# Minibinder swaps against a Gimesia Knr4/Smi1-like protein

The target is a Knr4/Smi1-like domain-containing protein from Gimesia.

Target sequence: MSISKPVRQEEMLPPFEKIGEENWSQKLRKLLNSFDIPLPAPVSSAEIQEREQALALTFPVPLKTFLLEFGPISFDYVELLPPSQISRATELWFADKLDENPVDYLIVANAGGPDNQFVIELKNGHCLLARHDSAKLESCVTCFDDLIRISCIGLYTGYYGWDDLELVEMQSKLMQELFGVIL

Starting binder: MEKSPYEVLVEFLLAQRYKAIARRLGSEEAYREIEEVYRAVRRGEIDSEEFNRRMREIIERAKR

Co-folded model of the target and the binder:
Amino acid sequence: MSISKPVRQEEMLPPFEKIGEENWSQKLRKLLNSFDIPLPAPVSSAEIQEREQALALTFPVPLKTFLLEFGPISFDYVELLPPSQISRATELWFADKLDENPVDYLIVANAGGPDNQFVIELKNGHCLLARHDSAKLESCVTCFDDLIRISCIGLYTGYYGWDDLELVEMQSKLMQELFGVIL
Amino acid sequence: MEKSPYEVLVEFLLAQRYKAIARRLGSEEAYREIEEVYRAVRRGEIDSEEFNRRMREIIERAKR
Repeated sequence: MSISKPVRQEEMLPPFEKIGEENWSQKLRKLLNSFDIPLPAPVSSAEIQEREQALALTFPVPLKTFLLEFGPISFDYVELLPPSQISRATELWFADKLDENPVDYLIVANAGGPDNQFVIELKNGHCLLARHDSAKLESCVTCFDDLIRISCIGLYTGYYGWDDLELVEMQSKLMQELFGVIL
Repeated sequence: MEKSPYEVLVEFLLAQRYKAIARRLGSEEAYREIEEVYRAVRRGEIDSEEFNRRMREIIERAKR
């Protein structure tokens, strides 16, 4: 499907504010289809419950809601894991190098490959970036919803190759305005 | 100065974008420079404004 190169920031606005709001999944599905992103089968609630029982925890609600609707989709730099691969962050291959015990963090996605991963802190729902070459888990969004929303913005340059510097800067400015970042 | 958590993600994603641009331009030198600048901002050796400035310069040079 052909999608025109954006010329204004507002053309790249994420399609929703919160996972679970009215028509959130229809809006996201439309965006993904316009980029020809393949949609995996949604996971069943039984798959999620089985993994939750195996890990002795409950998945954060936005993650569960997303998996039930879209499954372990990959788009932009977020490669969401199927429930069978979602684990406590003690399973990171570099977990022993971290400054803290990561037992209460849940690995939910690869971050542009298997060497860096997104984790969710179970206590508060914050998402952190776990990099193999850092001892620190670095907070990167305050909710899973925003991880997905930022990935939606990223589609305009990362996936289809509108790869000019002006577009990347426009995209960056939008992210800054939406999330209060000053660069 | 403490960074907003969203700055961490935005800087990570921008670095990935600039590396992708460097690859399409065929510039391995630009790719490595981008990685070095990203590591520097994560270590606090430069601030976010300097990160953005250097990234722009790297890509503009690679396009010439």

All structures and binding effects described here are computed, and none has been measured.

## R24D + R56Y

The predicted verdict on R24D + R56Y is essentially unchanged binding, so the starting design remains the baseline. In binder helix 1, Asp24 loses arginine's hydrogen bond to the target's Gly161 backbone. In helix 3, Tyr56 trades a salt bridge with target Glu169 for packing against Trp162. The new aromatic contact may offset the polar losses.

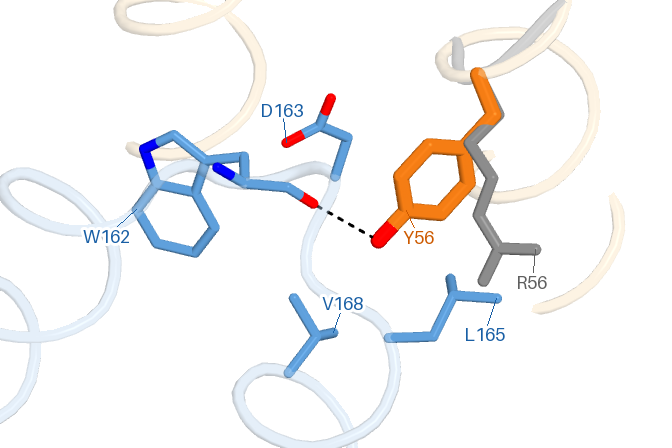
R56Y near target Trp162, Asp163, Leu165 and Val168, with the old binder overlaid on the new pose (old side chain gray, new orange, target blue). In every panel, a dashed line is a polar contact in that particular model; the text counts only contacts that most of the models share.

## E7D + I21M + N52S

As far as predicted binding goes, E7D + I21M + N52S is beneficial and becomes the baseline. In helix 1, the shorter Asp7 stays against target Val181 and adds a hydrogen bond to the Ile182 backbone. Flexible Met21 keeps isoleucine's contact with target Asp163 and also reaches Trp162. Ser52, in helix 3, only grazes the target, so the helix 1 swaps are the likelier contributors.

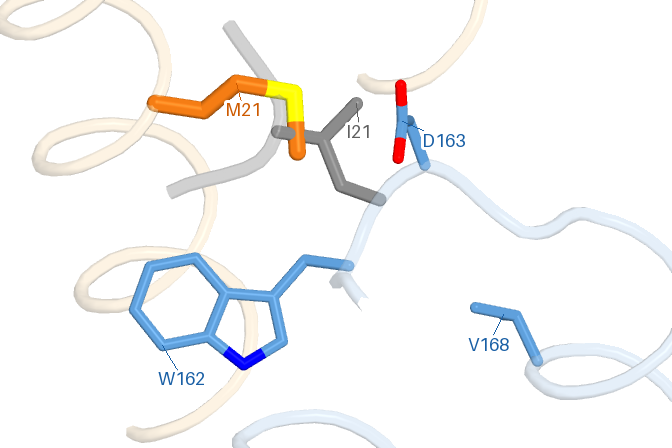
I21M beside target Trp162, Asp163 and Val168.

## Y6F + Y38L

After Y6F + Y38L, predicted affinity is far lower, and the baseline stays. Binder Tyr6, in helix 1, packs among target Val141, Asp146, Ile150 and Phe179 and hydrogen-bonds to Thr142 and Asp146. Tyr38, in helix 2, rests on target Arg131. The variant has no reliable pose, but phenylalanine lacks the hydroxyl that probably anchors Tyr6, and losing the ring at position 38 may also matter.

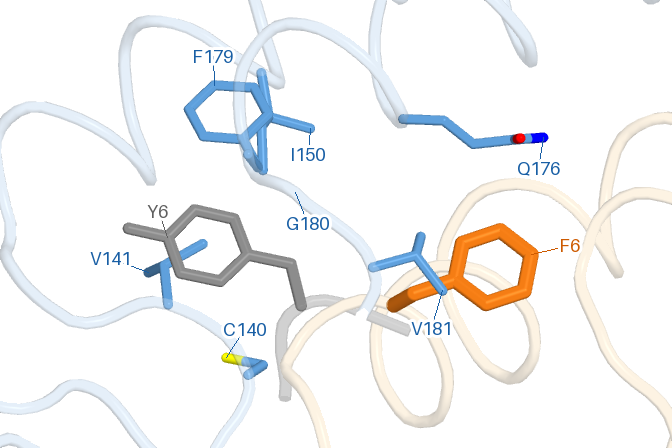
Y6F with target Val141, Ile150 and Phe179.

## V8W + L13Y

Next to the baseline, the V8W + L13Y variant is predicted to bind far worse, and it is dropped. In helix 1 of the baseline, Val8 lies against target Glu138 and Cys140, and Leu13 against Tyr77. Both replacements are bulky aromatics that could crowd the helix off the surface, though the modelled pose is too uncertain to show this.

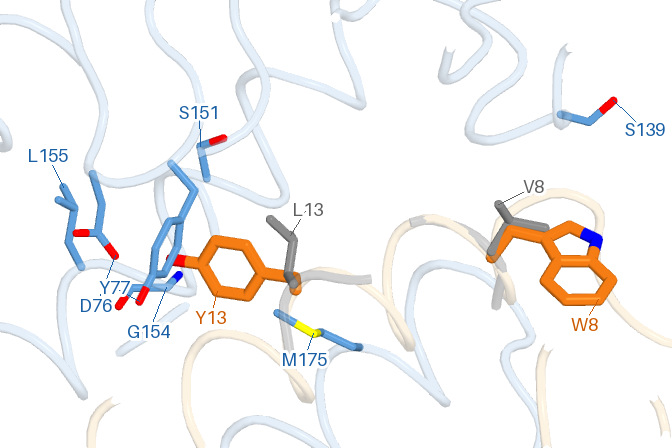
L13Y and V8W with target Asp76, Tyr77 and Ser139.

## L9V + F12Q + M21I

The computed verdict on L9V + F12Q + M21I is sharply reduced binding, so the baseline holds. In helix 1, Leu9 fills a hydrophobic patch of target Phe118, Cys140, Leu147 and Ile150, while Phe12 covers Ala111 and Leu129. No dependable pose emerges, but shorter valine and polar glutamine would plausibly leave these surfaces poorly covered. Ile21, which the starting design accommodates, is a weaker suspect.

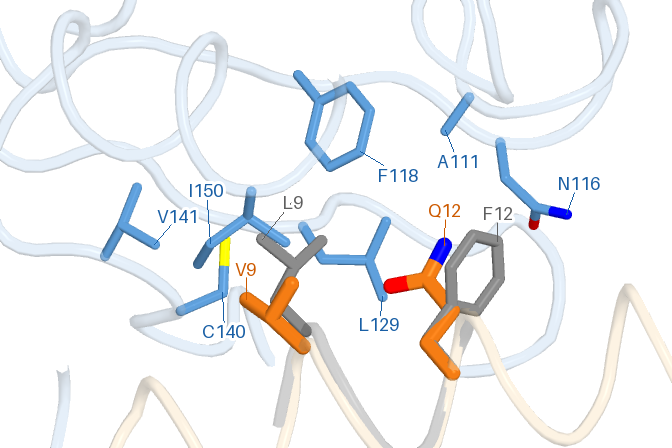
L9V and F12Q overlaid on the earlier pose, with target Ala111, Phe118, Leu129 and Ile150.

## V10L + A20S

For modelled binding, V10L + A20S is beneficial, and both helix 1 swaps enter the baseline. Binder Val10 touches target Val181 and Leu183, whereas the longer Leu10 reaches Ser172 and Met175 on a target helix, a good nonpolar match for the methionine. Binder Arg17 also gains hydrogen bonds to target Tyr77, Gly154 and Thr157. Position 20 only brushes Tyr77 before and after, making Leu10 the more plausible cause.

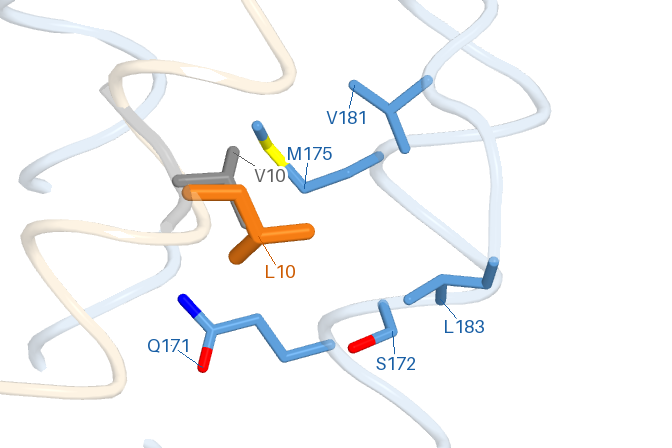
V10L among target Ser172, Met175, Val181 and Leu183.

## K3F + Y6F + R24I

After K3F + Y6F + R24I, the expected affinity is much lower, and the baseline is unchanged. Binder Lys3, in the loop before helix 1, scarcely meets target Ile182, and Arg24 packs on Trp162. The variant cannot be placed with confidence. Removing the Tyr6 hydroxyl is the step shared with Y6F + Y38L, which again suggests that its hydrogen bonds matter.

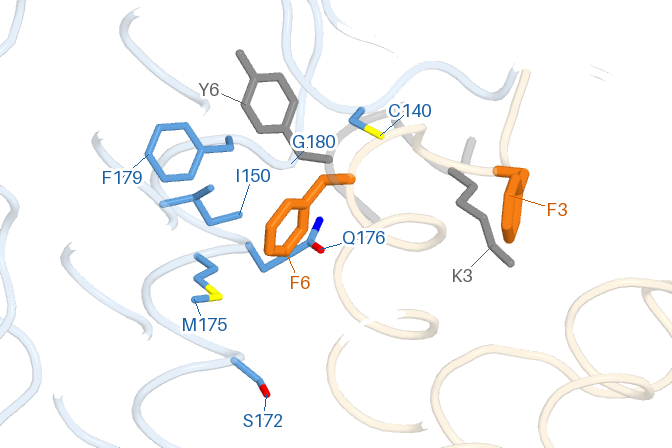
Y6F and K3F with target Ile150, Met175 and Phe179.

## Y6T + Y38K + K63R

Compared with the baseline, Y6T + Y38K + K63R binds far worse in the prediction and is set aside, with no trustworthy pose. Thr6 has a hydroxyl but probably lacks the reach and bulk to replace tyrosine. Lys38 would put a positive charge near target Arg131. Arg63 keeps the charge of the helix 3 lysine, which hydrogen-bonds to the target's Asp163 backbone.

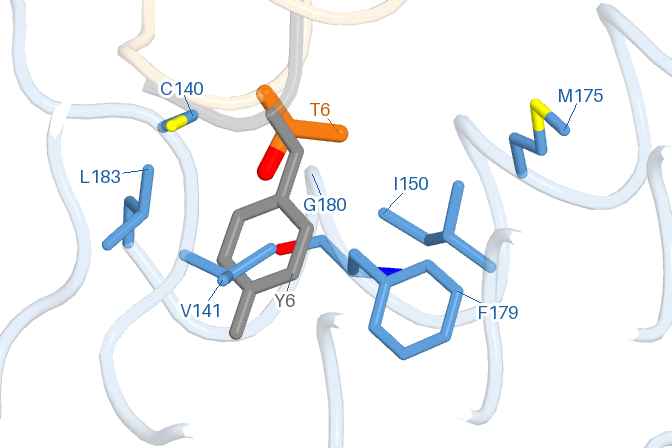
Y6T with target Val141, Ile150 and Phe179.

## F12Y + I34V

The predicted verdict on F12Y + I34V is improved binding, and the pair joins the baseline. Binder Tyr12 keeps phenylalanine's packing on target Ala111 and Leu129, contacts Arg131, and adds hydrogen bonds to Asn116 and the Ala111 backbone. A ring with a polar tip seems well suited to this partly polar site. Position 34, in helix 2, makes no lasting target contact with either side chain.

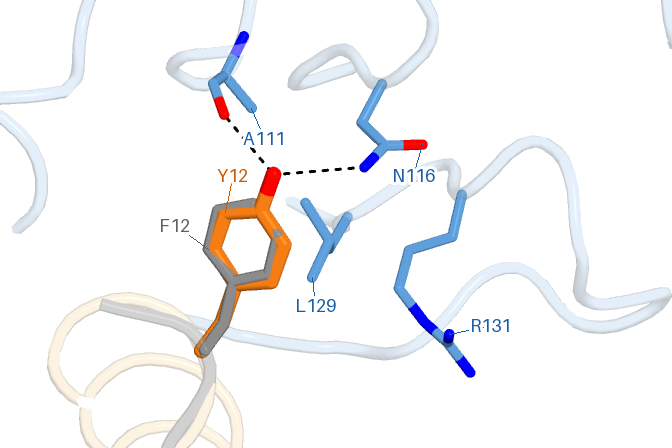
F12Y among target Ala111, Asn116, Leu129 and Arg131.

## Y12F + R42L

As far as computed binding goes, Y12F + R42L is detrimental, so the baseline stands. Binder Phe12 still packs but gives up the hydrogen bonds to target Ala111 and Asn116. In helix 2, Leu42 packs on target Arg131 and removes a clash of like charges there, but forfeits the salt bridge to Glu138. The result fits a useful Tyr12 hydroxyl, although the lost bridge could also explain it.

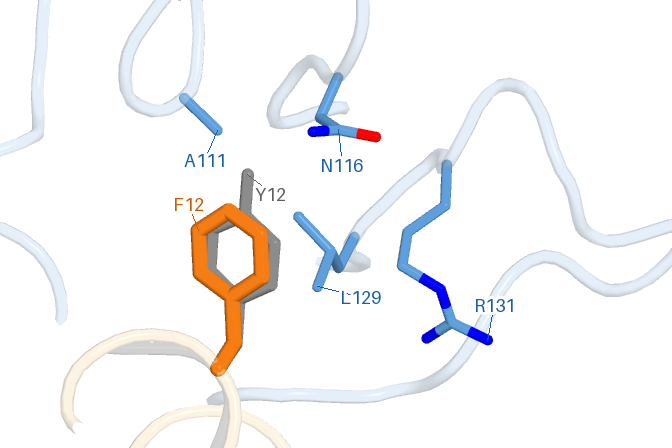
Y12F among target Ala111, Asn116, Leu129 and Arg131.

## Y6L + Y12P

After Y6L + Y12P, modelled affinity is far lower, and neither swap is kept. No credible pose is found. Leucine cannot make binder Tyr6's side-chain hydrogen bonds to target Thr142 and Asp146. Proline removes Tyr12's ring and hydroxyl and, lacking a backbone NH, probably distorts helix 1.

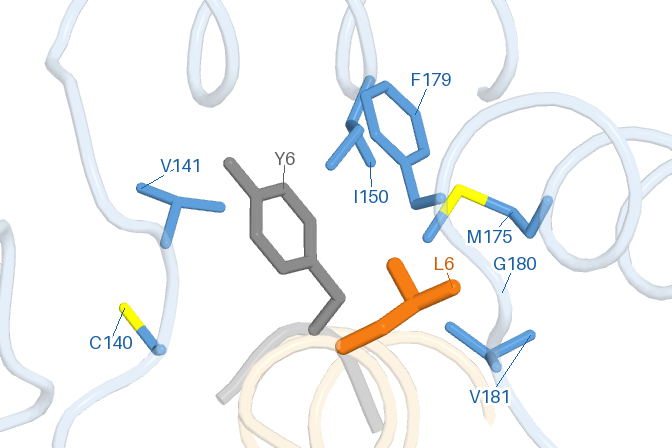
Y6L overlaid on the earlier pose, with target Val141, Ile150 and Phe179.

## Q16D + Y38F

Next to the baseline, the Q16D + Y38F variant is expected to bind much worse and is discarded. In helix 1, Gln16 packs on target Tyr77 and hydrogen-bonds to the Gly112 backbone, while the shorter, charged Asp16 makes only a hydrogen bond to Tyr77. Phe38 loses tyrosine's contact with target Arg131. Binder Tyr6 also loses its hydrogen bonds to Thr142, suggesting that the disturbance spreads along the helix.

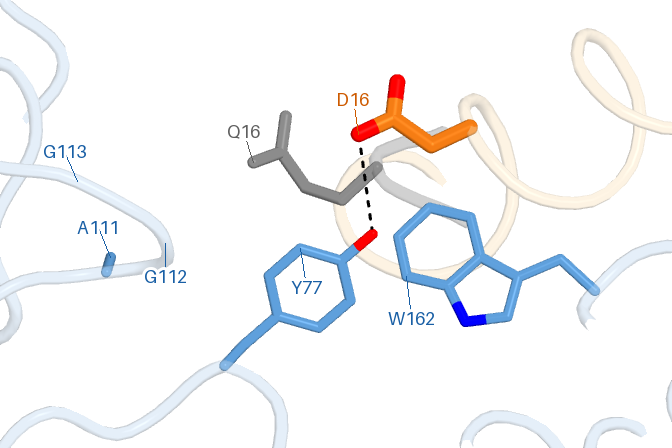
Q16D near target Tyr77, Ala111 and Gly112.

## L25F + E60D + K63F

The modelled verdict on L25F + E60D + K63F is greatly reduced binding, leaving the baseline in place. Binder Leu25, in helix 1, packs on target Trp162, while Glu60 and Lys63 in helix 3 meet Leu165 and Asp163. Two new rings might crowd this target loop, and Phe63 cannot replace lysine's side-chain hydrogen bonding. Without a reliable pose, the cause stays open.

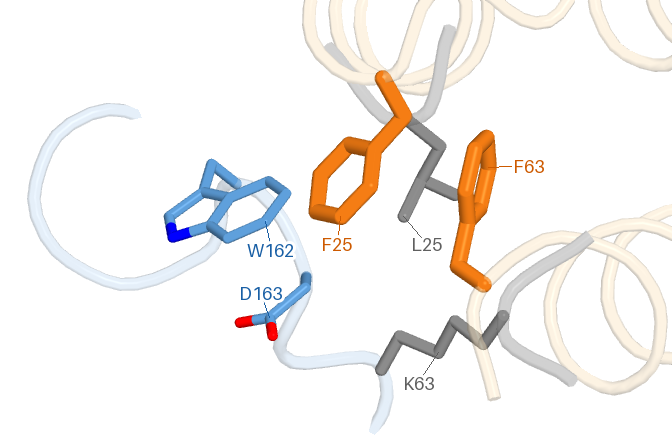
K63F and L25F overlaid on the earlier pose, with target Trp162 and Asp163.

## Y18E + M21F

For predicted binding, Y18E + M21F is strongly detrimental, and the baseline is retained. In helix 1, Tyr18 rests on target Val168, and Met21 on Trp162 and Leu165. The variant's pose is uncertain. Glutamate would bring a negative charge to a nonpolar contact flanked by acidic target residues, and rigid phenylalanine may fit less easily than methionine.

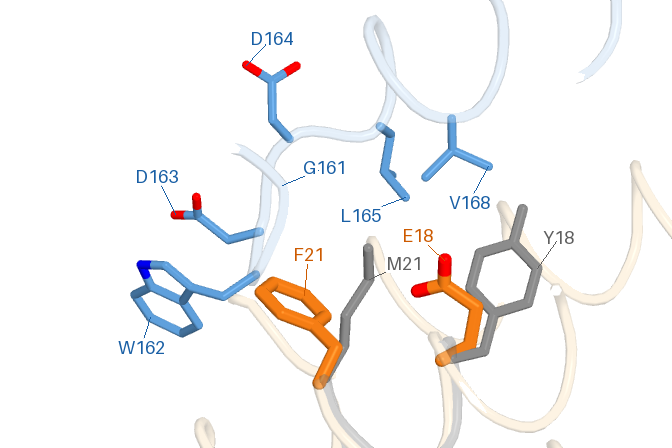
M21F and Y18E overlaid on the earlier pose, with target Trp162, Asp163, Leu165 and Val168.

## L13F + F51Y

After L13F + F51Y, computed affinity is lower, so the baseline carries on. Binder Phe13 extends beyond leucine's contact with target Tyr77 to Val78, Phe118 and Ile150. In helix 3, Tyr51 gains a contact with target Leu183 that phenylalanine lacks. Binder Tyr18 leaves Val168, but the contacts do not clearly explain the decline.

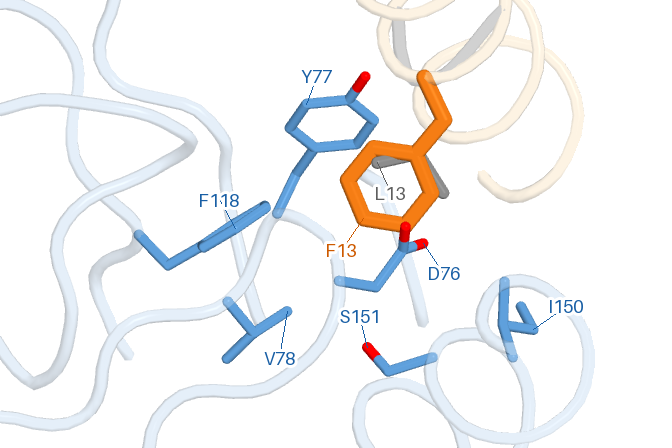
L13F among target Tyr77, Val78, Phe118 and Ile150.

## R24M + R39H + S52Q

Against the baseline, R24M + R39H + S52Q is predicted to bind worse and is not adopted. Binder Met24 packs on target Trp162 as arginine does, but has no positive charge to complement that acidic loop. His39 in helix 2 and Gln52 in helix 3 only skim the target, like the residues they replace. Binder Asp7 loses its contacts with Val181 and Ile182, which may contribute, though no single swap can be blamed.

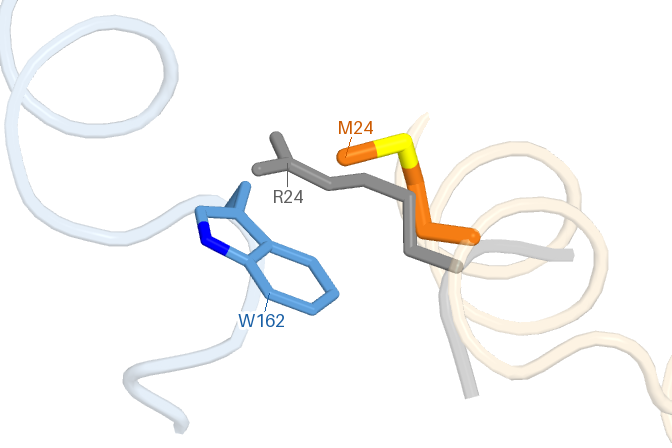
R24M beside target Trp162.

## Final design

The best design carries E7D + V10L + F12Y + A20S + I21M + I34V + N52S. It is predicted to bind far better than the start, with a confidently modelled interface.

Final binder: MEKSPYDVLLEYLLAQRYKSMARRLGSEEAYREVEEVYRAVRRGEIDSEEFSRRMREIIERAKR

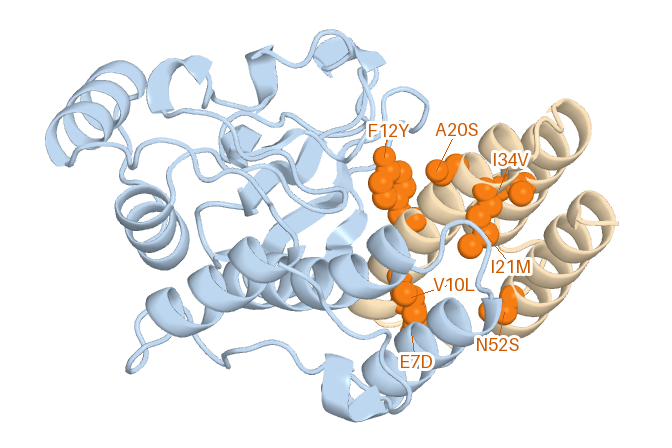
The final complex, with the target pale blue, the binder pale orange and side chains that differ from the start as orange spheres.

## What the target wants

Every trial combines swaps, so preferences at single positions are inferences. The predictions favor an intact helix 1 carrying most of the interface. Tyr6 and Tyr12 pair ring packing with hydrogen bonds, the first to target Thr142 and Asp146, the second to Ala111 and Asn116. Leucines at binder positions 9, 10 and 13 cover the target's Phe118 and Ile150 patch, Met175 and Tyr77, respectively. Binder Tyr18 and Met21 supply nonpolar packing around Val168 and Trp162.

Around this core, the predictions favor polar partners: binder Asp7 and Gln16 for the target backbone, Arg17 for Asp76, Arg42 for Glu138 and Lys63 for Asp163. Binder Tyr38 is worth keeping against Arg131, while Arg56 appears more replaceable.

Predicted binding falls in every variant that replaces Tyr6 or Tyr38, or puts an aromatic at position 13. The predictions also argue against a bulky residue at 8, a smaller one at 9, glutamine or proline at 12, and acids at 16 or 18.